Scientist: The target, a RelE/ParE family toxin from a Moorena type II toxin-antitoxin system, presents greasy helical surfaces bordered by acidic side chains and a strand. How does an antibody Fv cover the hydrocarbon while satisfying the polar groups around it?

The target sequence: MNNSIEVVFDPRAEEDLDAAAQWYAKQSSEAALGFLKEITTVVERISQYPEAYTVVKSQVRRAPTRRFPFYVYYRFDGDRVTVFAVLHIRRAPDAWQMR

The starting Fv: VH: QVQLQESGAELVRPGASVKLSCKASGYSFISYQMNWVKQRPGQGLEWIGNIQTHNGVTNYNQKFKDKATLTVDKSSNTAYIQLSSPTSEDSAVYYCTRVQLVYGYWGQGTTLTVSA VL: DIQLTQSPALMSASPGEKVTMTCSASSSVKRLYWYQQKPRSSPKPWIYLALILDSGVPARFSGSGSGTSYSLTISSMEAEDAATYYCQQRSYTSWTFGGGTKLELK

Backbone model:
């Protein structure tokens, strides 16, 4: 029996992820892999506990990374999680609200 | 640990339908799509298609849409590729592979031989 | 559909030589990957997003490029680097592989 919820990345969240990972890669591959591993960990936890993280508006939730200054923004509709933004914690709130 | 265990080598006659399997473990099978890749002896890699494991929705490379059928069995965490009317052109190693964010995980490959 | 053209198809290098191989795309790609494959083995992820070395990949490897032009470089060839290297792009609806560059030890 699988208790995990399907997680899908919106194209905009994929672009966020790629841009951040490439920014860290210019510093080192180790930093980029560390960032990506952190995002993987957060996503796996969202898949297992989609309602554990703070609601920021309606069905929108965000999960923080621990070692990197990012939020993973997602919606959960009861059957599936859609990650629609991966943004630095200092980004203005409207950066994700237009999505 | 993510593992993709593919079925054993197959030897078939032309025209005899064949179904190859890929059993997944170490991750949530329904959370990630499964991709299939073909490699003929001494040649490069060709993407066949993928299947969304949650709902069975498929995308095919146009070259393979009349050759390959991708399915899943969620109860056994297994993905399948069925090849219709095999010819010698279908003799190849078939890999299952899945992506988690940027990471790729690959099975060991199944060799299919279609003998005349 | 995006085509990936790898050059050269076949090359040789002596130990210690610098190796550079290329992957050209018919249109701009956002996510470009490299794989190493040795005979009788499945492809191994090698470089992610053009730049990021997979864990365990020796530091003599590097990737570069953007848009339509990408390269993989080995700063100093070692015998274990003899393999075939494939580039890959992933789009939401399809994957494309390059034709491969076979690197042989001279």
């Amino acid at each position: 029996m699988n208790n995990s919820i399907e997680v899908v990345f919106d194209p905009r969240a994929e672009e966020d992820l790629d841009a951040a990972a490439q920014w860290y890669a210019k510093q080192s591959s180790e930093a980029a892999l560390g960032f990506l591993k952190e995002i993987t960990t957060v996503v796996e936890r969202i898949s297992q506990y989609p309602e554990a993280y703070t609601v920021v508006k309606s069905q929108v939730r965000r999960a923080p990374t621990r070692r990197f200054p990012f939020y993973v923004y997602y919606r959960f509709d009861g059957d599936r999680v859609t990650v629609f933004a991966v943004l630095h914690i200092r980004r203005a709130p409207d950066a994700w609200q237009m999505r | 640990q993510v593992q993709l265990q593919e079925s054993g080598a197959e030897l078939v006659r032309p025209g005899a339908s064949v179904k190859l399997s890929c059993k997944a473990s170490g991750y949530s099978f329904i959370s990630y799509q499964m991709n299939w890749v073909k490699q003929r002896p001494g040649q490069g890699l060709e993407w066949i298609g993928n299947i969304q494991t949650h709902n069975g929705v498929t995308n095919y490379n146009q070259k393979f849409k009349d050759k390959a059928t991708l399915t899943v069995d969620k109860s056994s965490n297994t993905a399948y590729i069925q090849l219709s009317s095999p010819t010698s052109e279908d003799s190849a190693v078939y890999y299952c592979t899945r992506v988690q964010l940027v990471y790729g995980y690959w099975g060991q490959g199944t060799t299919l031989t279609v003998s005349a | 559909d995006i085509q990936l053209t790898q050059s050269p198809a076949l090359m040789s290098a002596s130990p210690g030589e610098k190796v550079t191989m290329t992957c050209s795309a018919s249109s701009s790609v956002k996510r470009l990957y490299w794989y190493q494959q040795k005979p009788r083995s499945s492809p191994k992820p090698w470089i992610y997003l053009a730049l990021i070395l997979d864990s365990g990949v020796p530091a003599r490897f590097s990737g570069s490029g953007s848009g339509t032009s990408y390269s993989l470089t080995i700063s100093s060839m070692e015998a274990e680097d003899a393999a075939t290297y494939y580039c890959q792009q992933r789009s939401y609806t399809s994957w494309t592989f390059g034709g491969g560059t076979k690197l042989e030890l001279k």

Colleague: Every structure and binding effect here comes from computational prediction, and none is measured. H: and L: mark the binder's heavy and light chains, and unprefixed residues are the target's. Numbering is sequential along each chain, with no antibody scheme.

Scientist: What does H:S31→N do in CDR-H1?

Colleague: Predicted binding is essentially unchanged. Serine only grazes the stretch from S4 to V7, along with S47, whereas asparagine hydrogen-bonds to S47. That bond may simply replace one to water. The starting design remains the incumbent, the best so far and the basis for the next mutant.

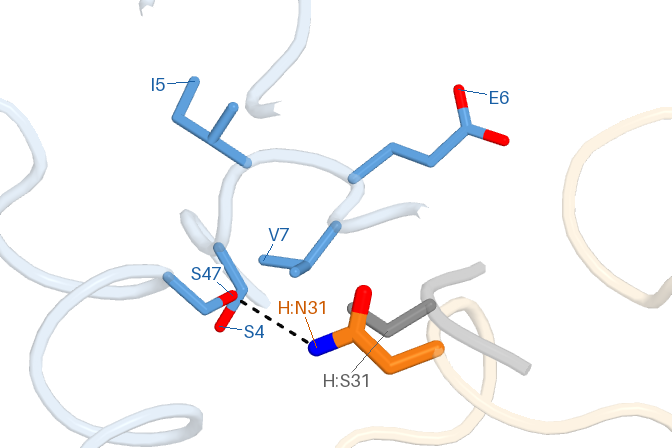
H:S31→N beside V7 and S47, with the old side chain gray, the new one orange and target residues blue. Throughout, dashed lines are the polar contacts of just the one model drawn; a bond that most other predictions lack is treated as absent in the text.

Scientist: And L:I52→R, in CDR-L2?

Colleague: The modelled interaction gets much weaker. Isoleucine nestles among A21, A25, S29, A32 and L33. Arginine trades all that for a hydrogen bond to S29, and neighbouring L:L53 loses its backbone bond to that serine. A charged group probably suits this largely nonpolar patch poorly.

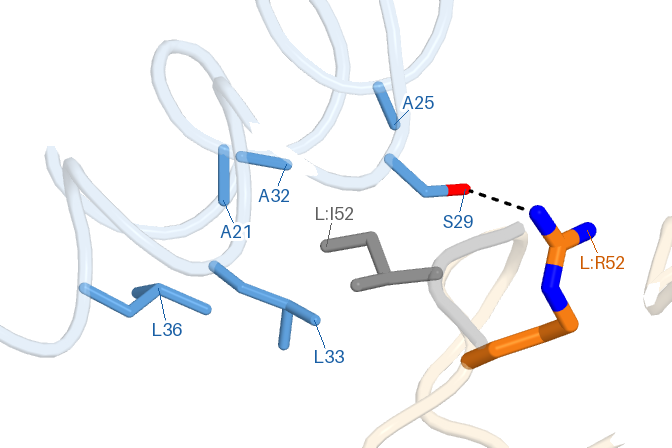
L:I52→R with A21, A25, S29, A32 and L33.

Scientist: What about L:L49→M together with L:I52→V?

Colleague: Predicted binding is sharply reduced. Methionine lies against D18 as leucine does, but valine, one carbon short of isoleucine, retains only A32 and L33. CDR-H3 also loses packing against L36 and T40. An underfilled patch is plausible, though either substitution could contribute.

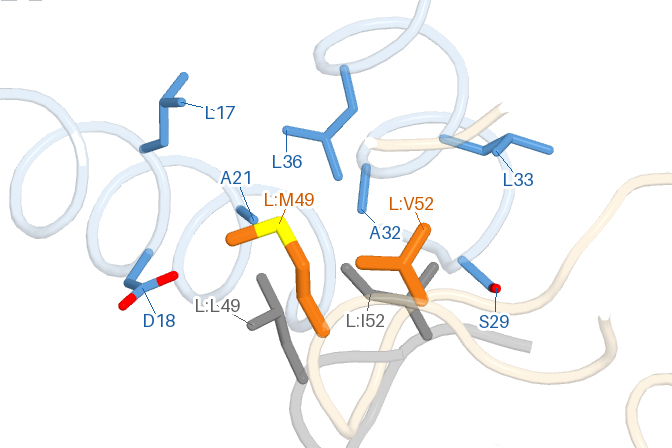
L:L49→M and L:I52→V near D18, A21, A32 and L33.

Scientist: How does L:I52→Y fare?

Colleague: It greatly weakens the modelled interaction. The mutant has no reliable placement on the target, so its contacts cannot be read. The ring may be too bulky for the space isoleucine fills.

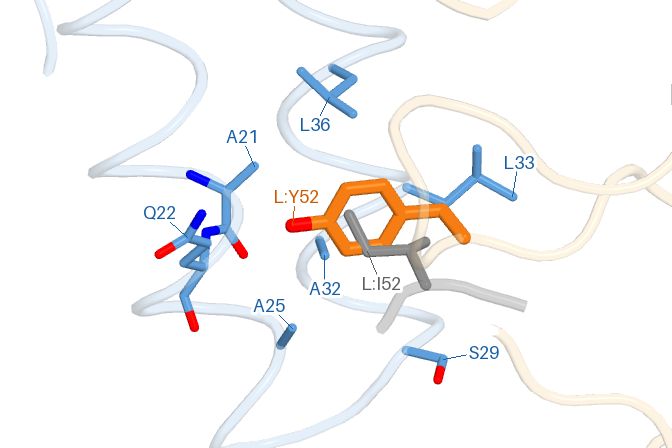
L:I52→Y with A21, A25, A32 and L33.

Scientist: And L:I52→M?

Colleague: Predicted binding is again greatly reduced. Methionine keeps just A32 and L33, and the binder shifts, picking up contacts at E6, V7 and Q22 but losing the salt bridge from L:K30 to E15. Hydrophobicity alone seems insufficient, and isoleucine's branched shape probably matters.

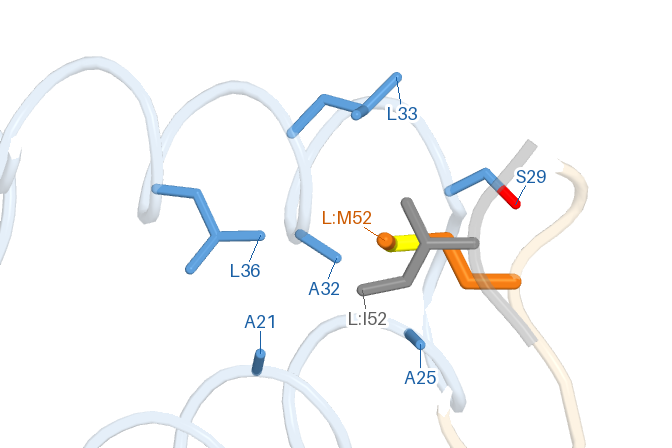
L:I52→M among A21, A25, S29, A32 and L33.

Scientist: What happens next door with L:L51→F?

Colleague: The modelled interaction gets weaker. Leucine skims Q22, A25 and S29, while phenylalanine brushes only S29. Such faint contacts do not really explain the loss.

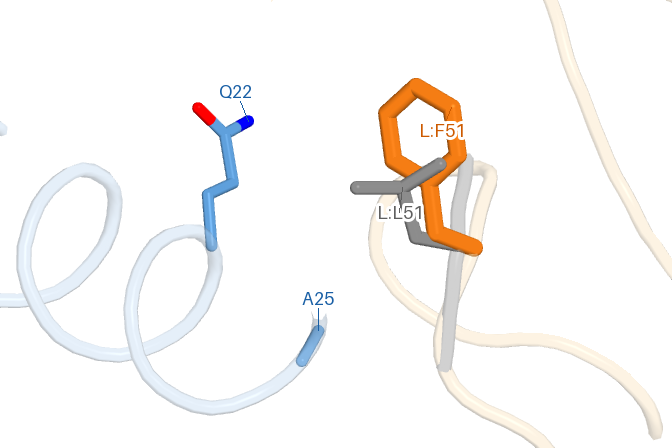
L:L51→F beside Q22 and A25.

Scientist: Suppose L:R31→Y is paired with L:L49→H.

Colleague: Predicted binding is heavily reduced, and no trustworthy complex emerges. In the incumbent, still the starting design, L:R31 in CDR-L1 forms salt bridges with E14 and D18, and L:L49 rests against D18. Removing a positive charge from this acidic stretch may be costly, but its effect cannot be separated from the histidine's.

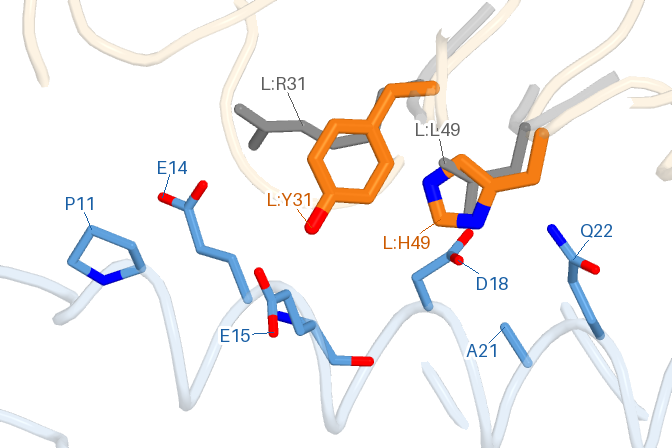
L:R31→Y and L:L49→H near E14, E15 and D18.

Scientist: Back in CDR-H1, what does H:F29→Y do?

Colleague: Predicted binding is improved, and this mutant becomes the incumbent. Phenylalanine has no consistent target contact. Tyrosine lies against S4, E44 and S47, and its backbone hydrogen-bonds to that of V7 in the strand. Elsewhere, H:Y27 gains N2 and L:Y92 gains P11, although H:L101 lets go of I39 and T40 and L:K30 loses its salt bridge. The hydroxyl may make the ring more compatible with these polar surroundings, helping the loop settle by the strand.

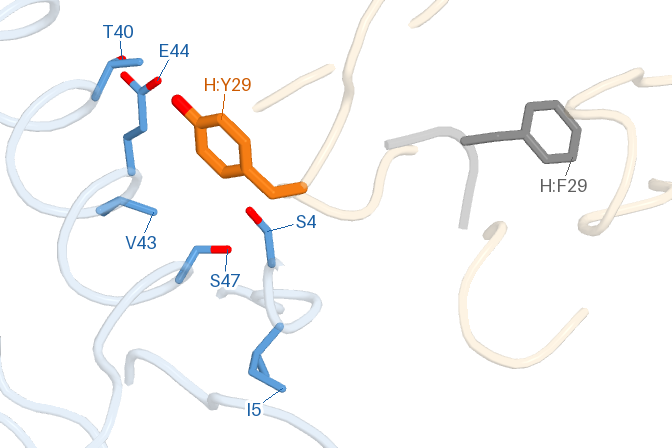
H:F29→Y near S4, E44 and S47, with the old binder overlaid on the new pose.

Scientist: From there, what about H:Y29→W with L:K30→Q?

Colleague: The modelled interaction is about as strong as before, so the incumbent stays. Tryptophan preserves the V7 backbone bond and covers T40, V43, E44 and S47. Glutamine, like lysine, hardly reaches the target. There appears to be room for a larger ring beside the strand.

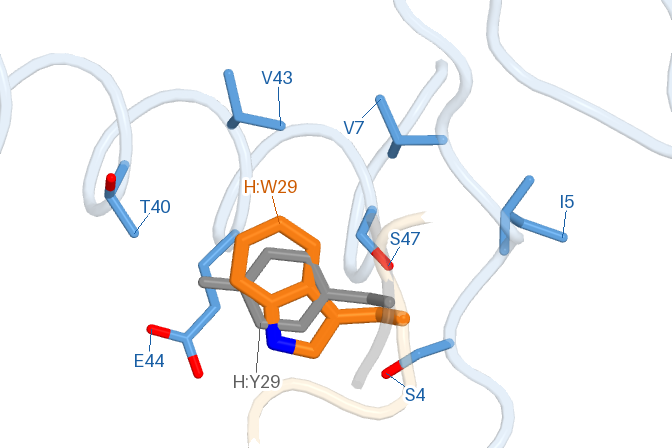
H:Y29→W with V7, T40, V43, E44 and S47.

Scientist: And H:L101→I in CDR-H3, combined with L:L49→N?

Colleague: That pair reduces predicted binding. Isoleucine keeps F9 but exchanges L17 for T40. Asparagine retains the packing and backbone bond that L:L49 now makes with Q22, but loses D18. Either lost contact could be responsible.

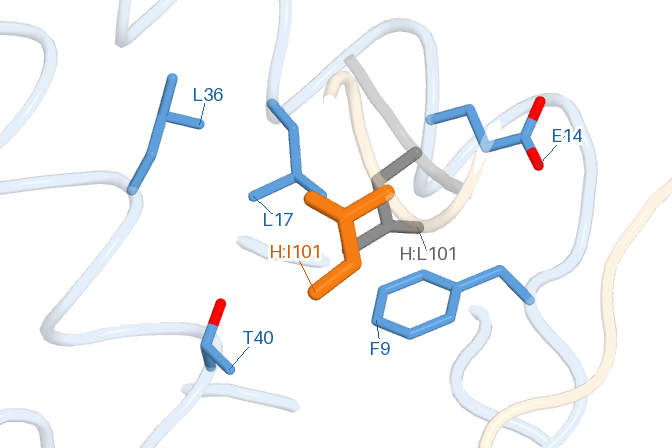
H:L101→I near F9, L17 and T40.

Scientist: What comes of H:Y29→H plus L:K30→R?

Colleague: Predicted binding is effectively unchanged, and neither substitution is kept. Histidine holds the V7 backbone bond, touches S4 and S47, and hydrogen-bonds to S4. Arginine stays at the fringe, near E15 and Q22. Tyrosine, tryptophan and histidine all offer a ring bearing a polar group, which may be what separates them from phenylalanine.

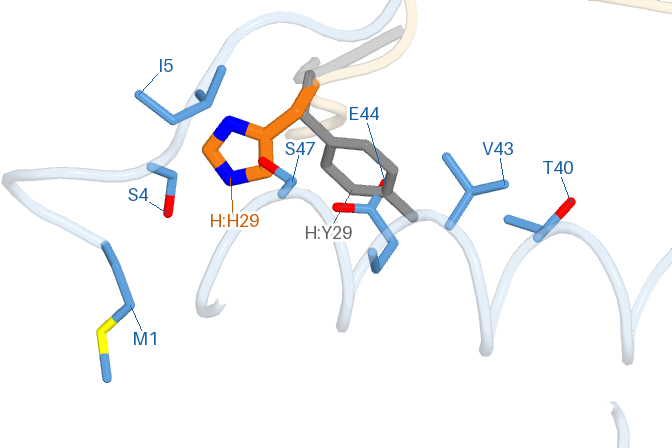
H:Y29→H beside S4, E44 and S47.

Scientist: How about H:L101→W with H:G104→S?

Colleague: The modelled interaction gets stronger, and both substitutions pass into the new incumbent. Where leucine reaches F9 and L17, tryptophan spans F9, E14, L17, I39 and T40, although L:R31 loses its salt bridge to E14. The broad indole plausibly fills this mostly hydrophobic surface better. Neither glycine nor serine makes a lasting target contact, but serine could influence the loop's shape, so the credit belongs to the pair.

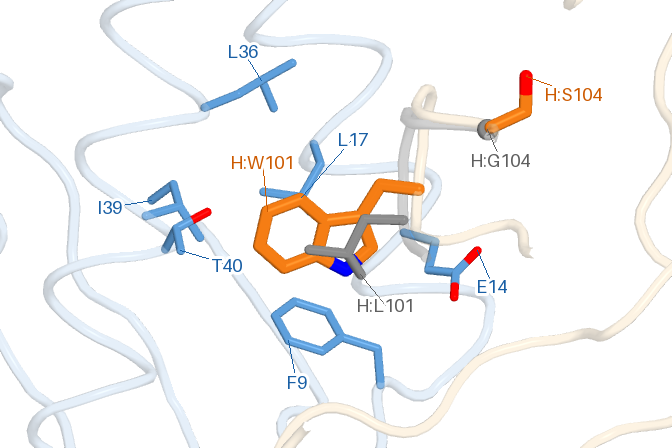
H:L101→W and H:G104→S with F9, E14, L17, I39 and T40.

Scientist: Then H:W101→I with H:V102→F?

Colleague: Predicted binding is reduced. Of tryptophan's partners, isoleucine keeps only F9. Phenylalanine adds L33 to valine's contact with L36, but H:Y103 loses L36 and L:Y48 loses L33. The new ring may just displace its neighbours while the smaller isoleucine leaves a gap.

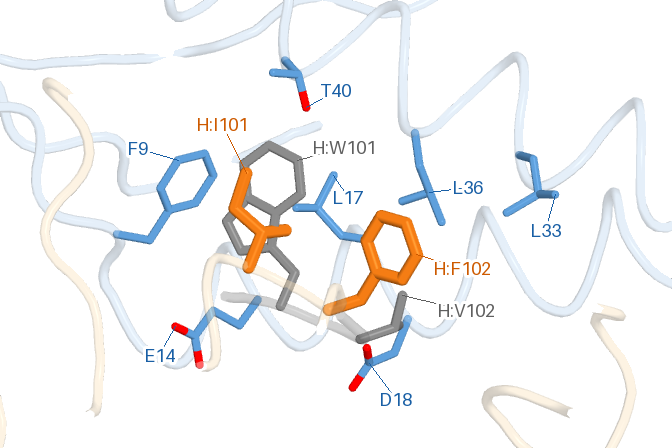
H:W101→I and H:V102→F near F9, L17, L33 and L36.

Scientist: In CDR-L3, what does L:Y92→F do?

Colleague: It leaves predicted binding about the same, and tyrosine stays. Both rings rest on P11, suggesting that the hydroxyl contributes little here.

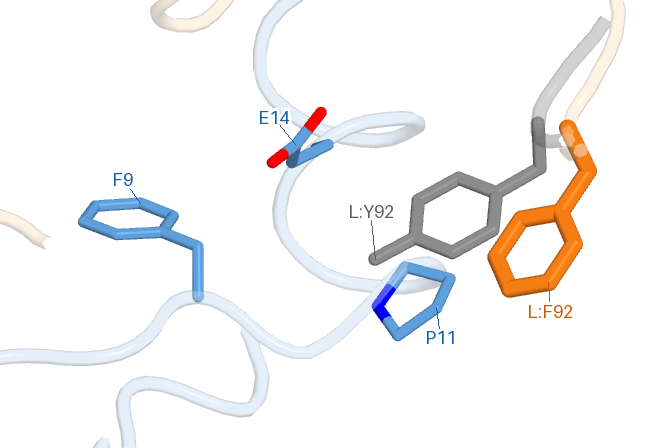
L:Y92→F beside F9, P11 and E14.

Scientist: What about L:L49→F with L:L53→V?

Colleague: Together they weaken the modelled interaction. Phenylalanine keeps leucine's contacts with D18 and Q22, and valine keeps the bond to S29, which uses the binder's backbone. H:Y27 loses its contact with S4, but nothing local accounts for the result.

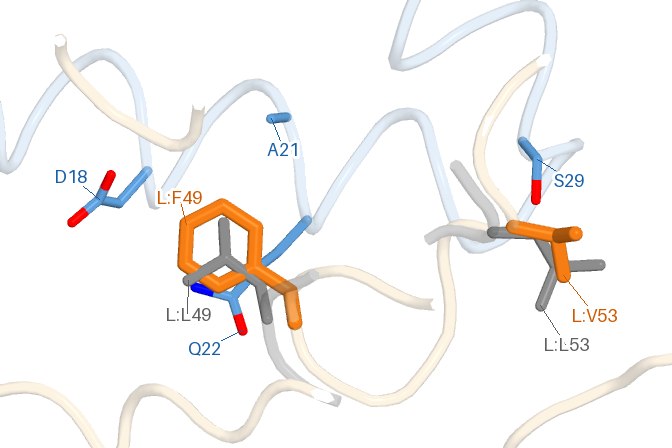
L:L49→F and L:L53→V near D18, Q22 and S29.

Scientist: And L:L49→F alone?

Colleague: Predicted binding is reduced here too, so phenylalanine is unfavorable even without the valine. It meets D18 and Q22 just as leucine does, and the contacts leave the reason open.

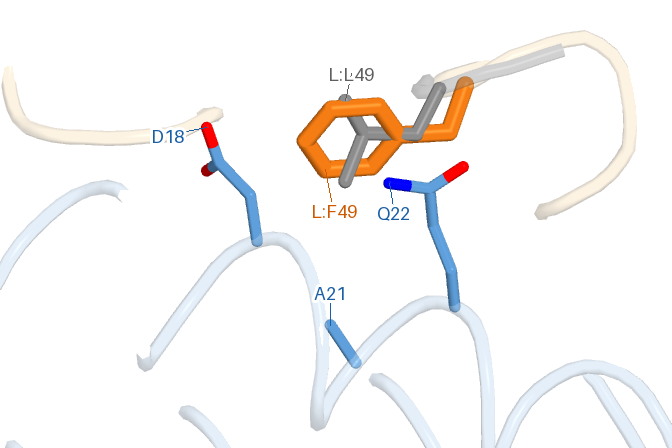
L:L49→F with D18, A21 and Q22.

Scientist: Which design is best overall?

Colleague: The incumbent carrying H:F29→Y, H:L101→W and H:G104→S, whose predicted binding is greatly improved over the start.

Its sequence: VH: QVQLQESGAELVRPGASVKLSCKASGYSYISYQMNWVKQRPGQGLEWIGNIQTHNGVTNYNQKFKDKATLTVDKSSNTAYIQLSSPTSEDSAVYYCTRVQWVYSYWGQGTTLTVSA VL: DIQLTQSPALMSASPGEKVTMTCSASSSVKRLYWYQQKPRSSPKPWIYLALILDSGVPARFSGSGSGTSYSLTISSMEAEDAATYYCQQRSYTSWTFGGGTKLELK

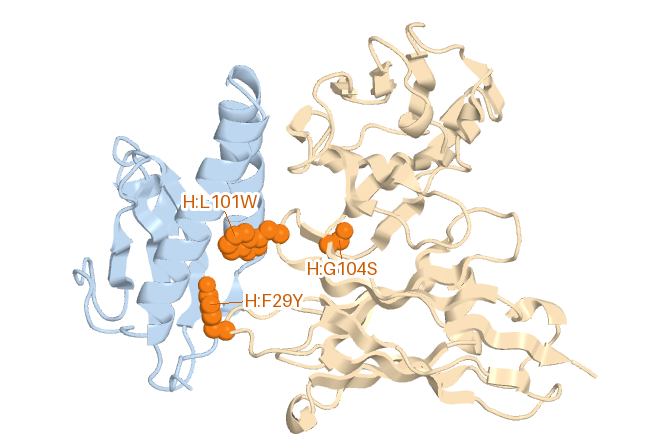
The whole final complex, with the target pale blue, the binder pale orange and side chains that differ from the start as orange spheres.

Scientist: So what does this target want from a binder?

Colleague: The predictions favor three anchors. L:I52 fits the alanine-rich patch beside L33. H:W101, accompanied by H:S104, spreads a large aromatic surface across F9, L17 and I39. H:Y29 pairs its backbone with V7, and other rings with a polar group appear acceptable there. Around these, the favored design keeps positive L:R31 and aliphatic L:L49 at D18, small H:V102 at L36 and the ring of L:Y92 on P11, while L:K30 tolerates glutamine or arginine.

The predictions argue against longer, bulkier or charged replacements for L:I52, and against phenylalanine in place of L:L49 or L:L51. On the less certain evidence of paired substitutions, they also disfavor shrinking L:I52, removing the charge of L:R31 and replacing H:W101 with isoleucine.